# Fitting a nanobody to a β-sheet of a DUF177 protein

A serine offers its hydroxyl from the middle of an exposed β-sheet, with small side chains beside it and charged ones farther out. This is our site on the target, a DUF177 domain-containing protein from Porphyromonas, and the binder is a nanobody. Every structure and outcome here is computed, and nothing has been measured.

Target sequence: MSHGGHYTIHFKGLPQGVSTEDFVADSAFLESRPTFDLSGGPVACAIRIDRVGDTFDLQLTLSGSVETHCDRCLAPLEMRVDMTQHLVVKLGNQYEEVSDEEIIVPHHSPSLDCADLIYDLIVLSLPISRMHPDGACAEDMQAILDDLDPTAEGEKDGRWAKLDALRDSLQQEKDK

Starting nanobody: EVQLVESGGGLVQAGGSLRLSCVASGIPIRDSLMAWYRQPPGNERDWVATIFKDVAFYADSVKGRFTVSRDNAKNTLYLQMNSLEPEDTATYYCWDGINQIWGQGTLVTVSS

Predicted structure:
């Protein structure tokens, strides 16, 4: 199995220079976290780690698809995940998320559980509107929605425009 | 340095088949995150397929018609394209997600 603790990177013993870690966000992973109505998968997560001393430069690249429901017609919707994120990990005395791009992990247990990070990156990669392309919804359902719902999706859902606060507010649940 | 070189593009009739190759040099592609993208004339680059270890993912528009695979001995990524349609006309690019490197592309033209 290529995953220590499923989604954990162990930094002890990594060589200087470049190495890689691999994770897959499958349907069990996505469905275990119900907040954003994601299922399906798989989403590959390739992590390039460039070690210089005790500083680890991570590049996380996510590629795959997820399944959700169209915000307009509520029918199943497949969405592509395509995301690259940079993260610096350093060793220190205790775990600390210094910023959205820098984490400190403890010397005595130099590891990082990436499960929440991977899930958050998948969500971040999705478009602001989770909808079929124009005209691809079922015509009858699309016409009904246009007639009956002038208020529900009349303006953009600011989910991603609100993302500027997301890192501090993830525990607040974004129900609509 | 990692370099990706695509080949195998050309003119093909609708309904036909074509196999694209992407030869990698400078790093082995085994177990890497690799993908094919395509750029139709006058349009943005679209994702086509990804291969990661033993798992392959496909855009809906190509599922069942295209197959991505790799040959570790030849350090080569392939895209087998069957049942080609005129809307498959594009420049096809190979991408290495680990090294963030693109090939120069190979043109596929599907005529009616």
């Amino acid at each position: 199995m290529s995953h220590g603790g499923h989604y954990t990177i162990h930094f002890k013993g990594l060589p200087q220079g470049v190495s890689t870690e691999d994770f897959v966000a499958d349907s069990a992973f996505l469905e275990s976290r119900p907040t954003f109505d994601l299922s399906g998968g798989p989403v590959a997560c390739a992590i390039r780690i460039d070690r210089v001393g005790d500083t680890f430069d991570l590049q996380l690249t996510l590629s795959g698809s997820v399944e959700t429901h169209c915000d307009r017609c509520l029918a199943p919707l497949e969405m592509r995940v395509d995301m690259t994120q940079h993260l610096v990990v350093k060793l220190g005395n205790q775990y600390e998320e210094v910023s959205d791009e820098e984490i400190i992990v403890p010397h005595h247990s130099p590891s990082l559980d990436c499960a929440d990070l991977i899930y958050d990156l998948i969500v971040l990669s999705l478009p602001i509107s989770r909808m079929h392309p124009d005209g691809a919804c079922a015509e009858d359902m699309q016409a009904i929605l246009d007639d009956l719902d002038p208020t529900a999706e009349g303006e953009k859902d600011g989910r991603w425009a609100k993302l500027d606060a997301l890192r501090d507010s993830l525990q607040q649940e974004k129900d609509k | 340095e990692v370099q990706l070189v695509e080949s195998g593009g050309g003119l093909v009739q609708a309904g036909g088949s074509l196999r694209l190759s992407c030869v990698a040099s400078g790093i082995p592609i085994r177990d890497s995150l690799m993908a094919w993208y395509r750029q139709p004339p006058g349009n943005e680059r679209d994702w086509v397929a990804t291969i990661f270890k033993d798992v392959a993912f496909y855009a809906d528009s190509v599922k069942g018609r295209f197959t991505v695979s790799r040959d570790n001995a030849k350090n080569t990524l392939y895209l087998q394209m069957n049942s080609l349609e005129p809307e498959d006309t594009a420049t096809y690019y190979c991408w290495d997600g680990i090294n963030q490197i693109w090939g120069q592309g190979t043109l596929v033209t599907v005529s009616s």

Numbering runs sequentially along each chain, with no antibody scheme, and residues belong to the nanobody unless assigned to the target. The serine is target S63, which starts out hydrogen-bonded to T50. Around it, L33 of CDR1 lies on the sheet, CDR2 reaches target D22 and P42, CDR3 meets target Q59 and T61, and framework residues Y37 and W47 touch target D82 and R80, respectively. Each mutant is made from, and compared with, the best design so far, called the parent sequence.

## 1. D31I + F52D

D31 in CDR1 has no steady partner, while F52 in CDR2 rests against target D22, V24 and A44. Predicted binding is weaker with these changes, and the mutant cannot be placed reliably. An aspartate facing target D22 is probably repelled, although the two changes are not tested apart.

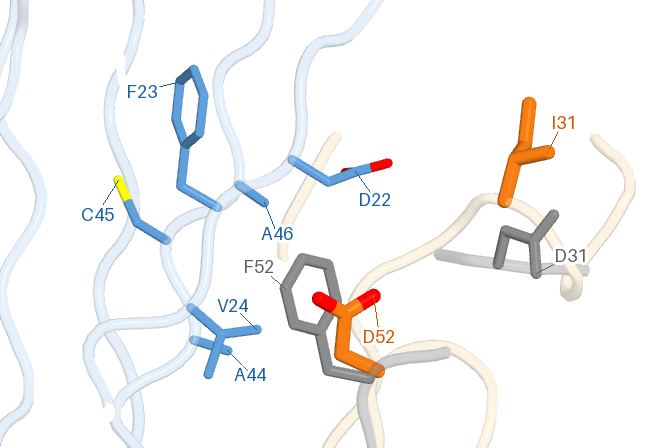
D31I + F52D laid onto the parent's pose near target D22, V24 and A44, with old side chains gray, new ones orange and target residues blue. Each close-up shows one of several predicted models, with close polar atoms joined by dashes; the text goes by what most predictions agree on, which may be fewer bonds.

## 2. L33F + K53G

L33 covers target A46, T61 and S63, and K53 in CDR2 forms a salt bridge with target D22. The modelled interaction gets weaker, with no well-defined complex. Glycine cannot make the salt bridge, and phenylalanine may crowd the sheet, so either could be responsible.

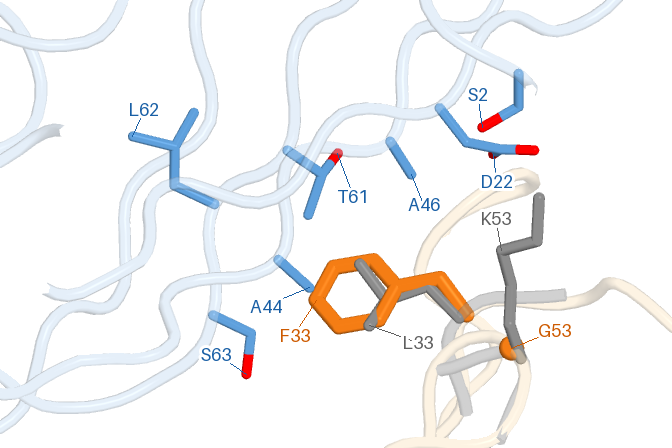
L33F + K53G superimposed on the parent's pose, with target D22, A46, T61 and S63.

## 3. F57I + A59K

Both changes are in CDR2, where F57 lies over target P42, A44, S63 and G64 and A59 makes no lasting contact. Predicted affinity increases greatly, and this mutant becomes the parent sequence.

I57 settles against target P42, V43, A44 and G64, and T50 now nestles against target S63. K59 only grazes target E78, which loses its salt bridge to the nanobody's K63. The smaller, branched isoleucine may let CDR2 seat better, but its share cannot be separated from the lysine's.

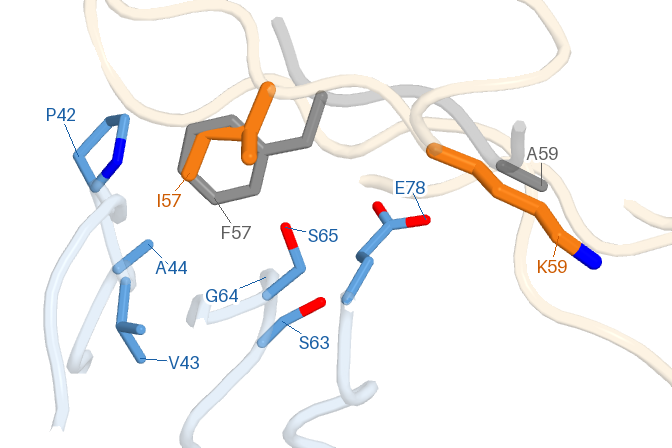
F57I + A59K beside target P42, V43, A44, G64 and E78.

## 4. F52E + K59Y

In the new parent, F52 spans target D22, V24, A44, C45 and A46, while K59 brushes target E78. Predicted affinity is much lower, and no dependable pose emerges. The likely trouble is an acid next to target D22, perhaps compounded by removing a positive charge near target E78.

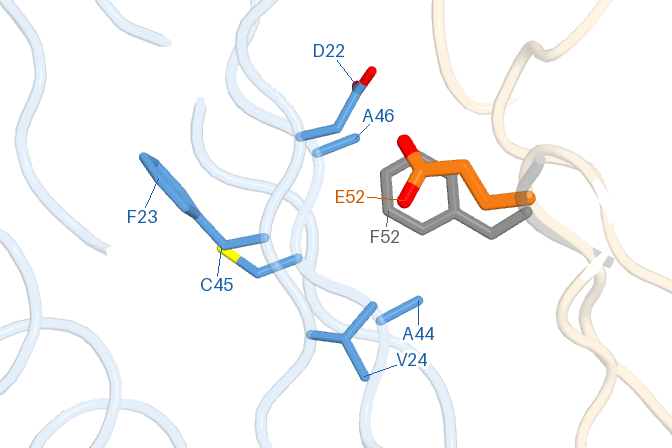
F52E overlaid on the parent's pose among target D22, V24 and A44.

## 5. F52L

The ring that covers target D22, V24 and A44 through A46 is exchanged for leucine. The modelled interaction gets much stronger, so F52L is carried forward. Leucine touches only target D22 and A44, and the contacts alone do not explain the gain. Possibly the ring is too bulky for the surrounding loop to sit comfortably.

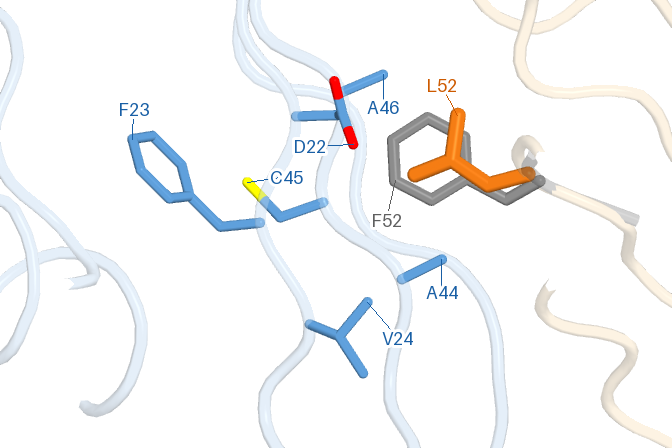
F52L with target D22, V24, A44 and A46.

## 6. I57W

I57 fits against target P42, V43, A44 and G64. With tryptophan there, predicted binding is far weaker. The indole keeps target P42 and reaches target V24, and Q100 gains a hydrogen bond to target T61. However, L33 and T50 both come away from target S63, breaking the T50 hydrogen bond. The large ring seems to prop the nanobody off the centre of the site.

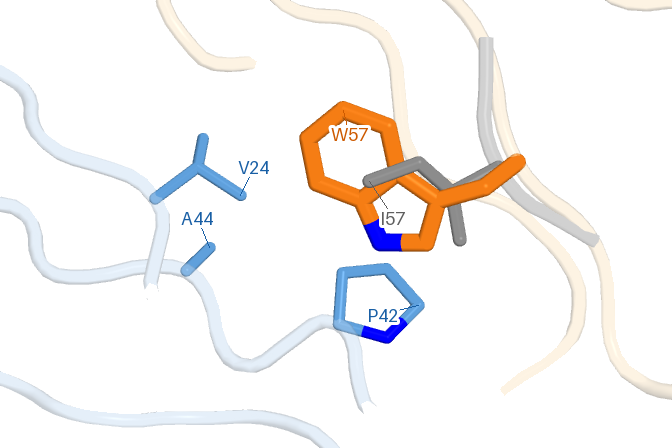
I57W near target V24, P42 and A44, with the parent laid onto the mutant's pose.

## 7. L33Y + V55I

L33 now sits on target A44, A46 and S63, and V55 in CDR2 skims target V24 and P42. Predicted affinity decreases sharply, leaving the orientation uncertain. I suspect there is too little room for tyrosine against the sheet, though V55I may contribute.

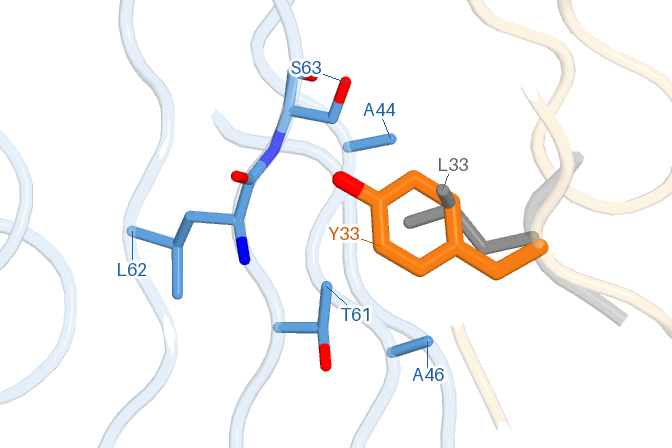
L33Y placed in the parent's pose over target A44, A46 and S63.

## 8. L33F

Here the only change is to the leucine over target A44, A46 and S63. Predicted binding is weaker. The ring spreads onto target C45, T61 and L62 as well, and the nanobody shifts. Y37 gains hydrogen bonds to target S63 and the backbone of target V81, but W47 leaves target R80 and I57 leaves target V43 and G64. Extra bulk at 33 apparently costs its neighbours their fit.

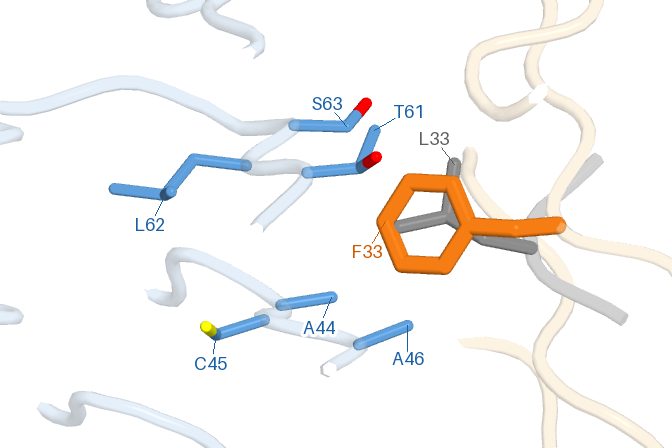
L33F against target A44, C45, A46, T61, L62 and S63.

## 9. L33F + I57L + Y58F

L33 contacts target A44, A46 and S63, I57 covers target P42 through A44 and G64, and its neighbour Y58 lightly touches target S65 and E78. The modelled interaction gets much weaker.

F33 reaches target T61 but misses target S63, L57 misses target G64, and F58 has no steady partner. New hydrogen bonds to target R80 and T61 do not compensate. The drop exceeds that for L33F alone, suggesting that one or both CDR2 changes add to the cost.

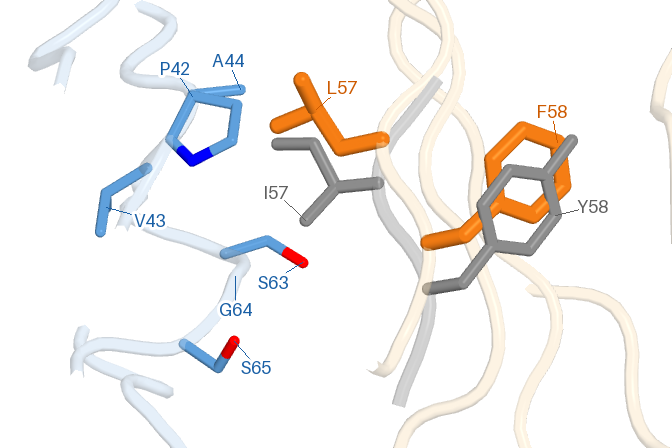
I57L + Y58F alongside target P42, V43, A44, G64 and S65.

## 10. T50S + L52S + I98L

T50 leans on and hydrogen-bonds to target S63, and L52 touches target D22 and A44. In CDR3, I98 lies against target T20, A46 and R48, with a backbone hydrogen bond to target Q59. Predicted affinity is higher, and all three changes enter the parent sequence.

S50 keeps the bond to target S63, S52 makes one to target D22, and L98 rests on target R48 and Q59. The nanobody shifts, bringing L33 onto target T61 and letting Y37 hydrogen-bond to target S63 and the backbone of target V81. In exchange, W47 leaves target R80, I57 leaves target G64, and K53 gives up its salt bridge. The small serines may permit a better hydrogen-bonded seating, but no single change can take the credit.

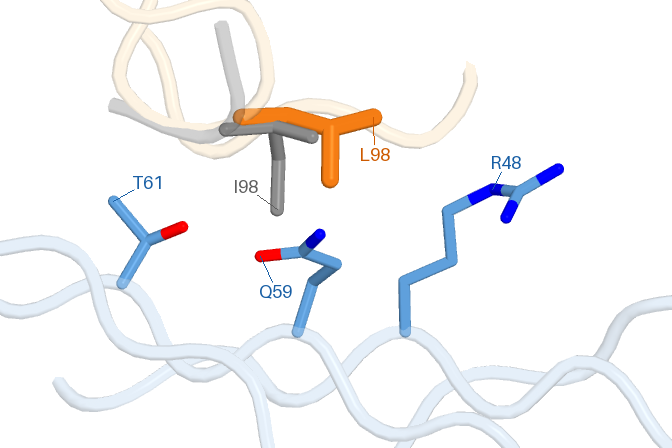
I98L by target R48, Q59 and T61, with the parent superimposed on the mutant's pose.

## 11. S52D

S52 hydrogen-bonds to the carboxylate of target D22. Aspartate makes predicted binding far weaker, and the complex has no settled arrangement. It probably turns a hydrogen bond into charge repulsion, which supports the suspicion about acids at 52 in mutants 1 and 4.

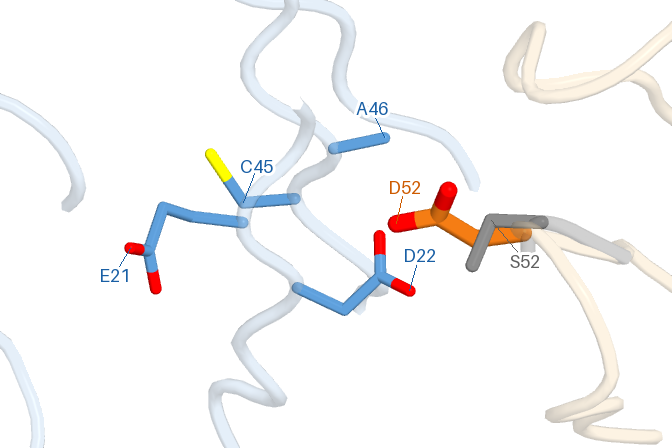
S52D laid onto the parent's pose near target E21, D22 and A46.

## 12. G97H

G97 in CDR3 uses its backbone to hydrogen-bond with target T84. Predicted affinity decreases steeply. Histidine finds no steady contact, the nanobody moves, and Y37 loses its hold on target S63, V81 and D82. The parent's seating may need the space or backbone freedom that glycine provides.

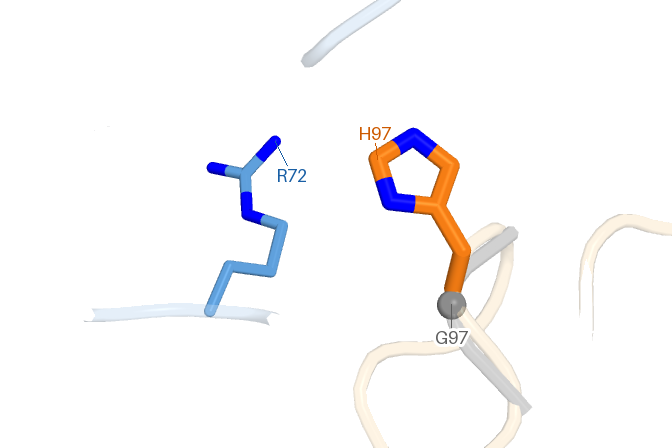
G97H and target R72, with the parent overlaid on the mutant's pose.

## 13. D31L + G97Y + L98V

D31 just reaches target V18, T20 and R48, G97 bonds to target T84, and L98 lies on target R48 and Q59. The modelled interaction gets far weaker, without a trustworthy pose. Given mutant 12, the ring at 97 is my main suspect, though the other changes are not cleared.

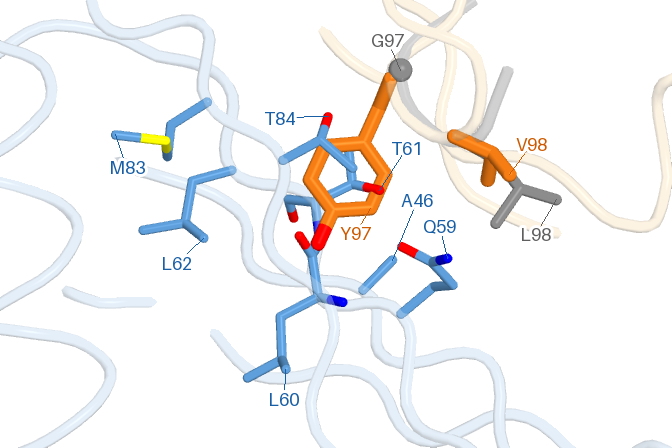
G97Y + L98V set in the parent's pose beside target Q59, T61 and T84.

## 14. G97E

Glutamate replaces the glycine whose backbone meets target T84. Predicted affinity is much lower. E97 presses against target T61 and D82, putting two acids together, and Y37 again loses target S63, V81 and D82. Gains elsewhere, including W47 returning to target R80, fall short. Repulsion probably hurts, but histidine disturbs Y37 in the same way, so simply having a side chain here may be the deeper problem.

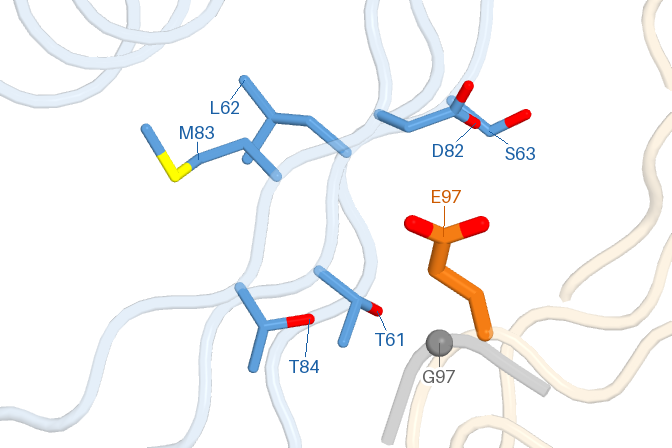
G97E among target T61, D82 and T84.

## 15. L33N + S52E + G97L

L33 covers target A44, A46, T61 and S63, while S52 and G97 hydrogen-bond to target D22 and T84, respectively. Predicted binding is much weaker, and no reliable placement is found. Each change is a plausible cause: a polar amide over the target's alanines, an acid beside target D22, and bulk in place of glycine.

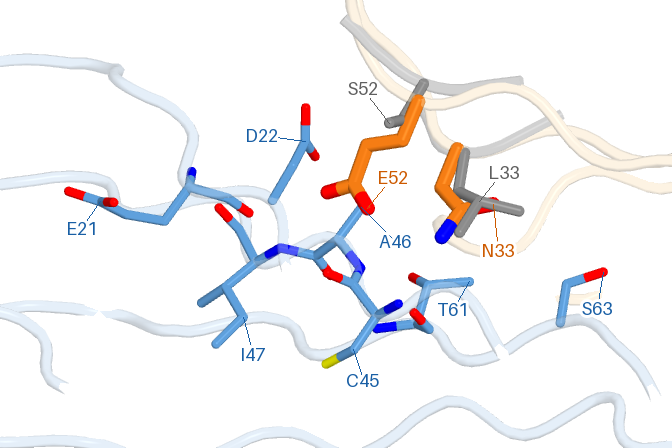
L33N + S52E superimposed on the parent's pose, with target D22, A46, T61 and S63.

## 16. D31S + S50T + K59P

D31 lies at the fringe near target V18, T20 and R48, S50 bonds to target S63, and K59 now has a salt bridge with target E78. The result is a large decrease in predicted affinity.

T50 keeps the hydrogen bond, S31 brushes target T20, and proline cannot pair with target E78. As the nanobody shifts, D46 gains a salt bridge to target R80, but Y37 loses target S63 and L33 loses target T61. Since threonine is tolerated in earlier parents, I lean toward K59P as the cause, without a single mutant to confirm it.

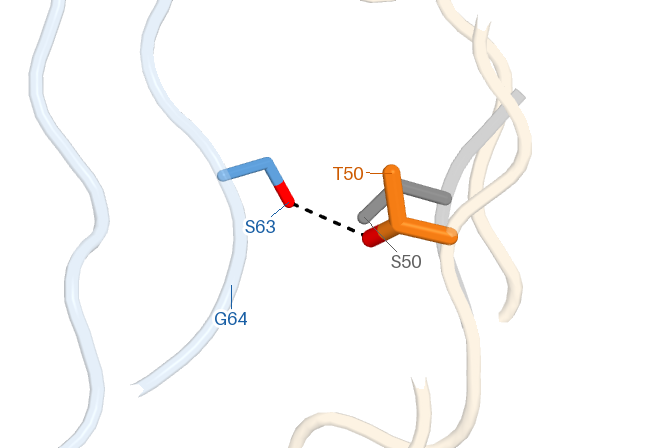
S50T next to target S63 and G64.

## 17. L33F + S50N + V55I

L33 lies over target A44, A46, T61 and S63, S50 bonds to that same serine, and V55 rests on target D22 and V24. The modelled interaction gets much weaker, and the pose is undetermined. All three side chains grow, and crowding around target S63 would agree with the earlier result for L33F.

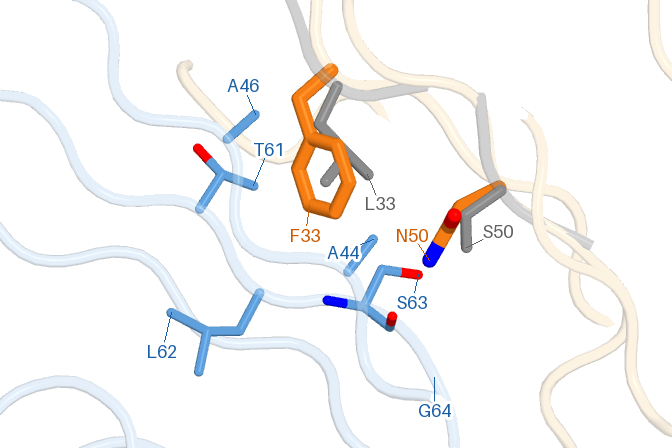
L33F + S50N laid onto the parent's pose over target A44, A46, T61 and S63.

## 18. K53R + Y58L

These CDR2 residues make only glancing contacts, K53 with target T20 and D22 and Y58 with target P42. Predicted affinity is essentially unchanged, so the parent sequence stays. Arginine hydrogen-bonds to both the backbone and side chain of target T20, while L58 remains marginal. Bonds at an exposed rim may gain little over bonds to water.

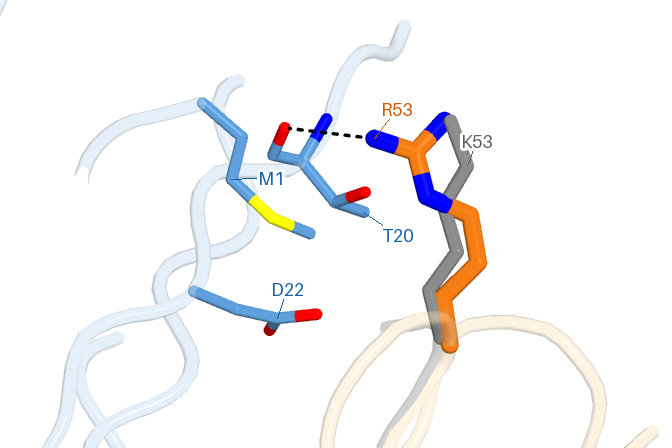
K53R with target M1, T20 and D22.

## What this target wants from a binder

The best design is mutant 10, which carries T50S + F52S + F57I + A59K + I98L relative to the start. Its predicted binding is far stronger than the starting nanobody's, and its interface is modelled with confidence.

Final sequence: EVQLVESGGGLVQAGGSLRLSCVASGIPIRDSLMAWYRQPPGNERDWVASISKDVAIYKDSVKGRFTVSRDNAKNTLYLQMNSLEPEDTATYYCWDGLNQIWGQGTLVTVSS

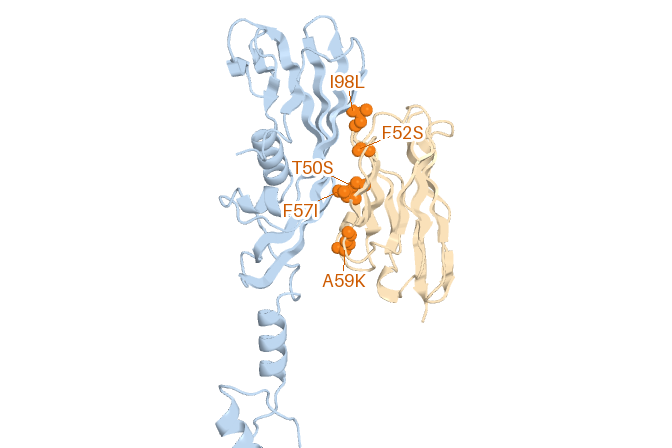
The whole final complex, with the target pale blue, the nanobody pale orange and side chains that differ from the start as orange spheres.

The predictions favor compact side chains against this sheet. Leucine at 33 covers target A44, A46, T61 and S63, and isoleucine at 57 fits target P42 through A44. The hydroxyls of S50 and Y37 hold target S63. At 52, leucine does much better than phenylalanine, and serine, introduced with two other changes, hydrogen-bonds to target D22. Glycine is favored at 97, where the backbone bonds to target T84.

Around this core, K59 pairs with target E78 and L98 rests on target R48 and Q59, though neither is tested alone. Y37, R45, W47, W95 and W102 supply much of the remaining surface and are never varied.

The predictions argue against acids at 52, aromatic rings at 33, tryptophan at 57 and every replacement tried for G97. They also favor judging a change by how the whole nanobody sits, since a larger side chain can touch more of the target while the modelled interaction gets weaker.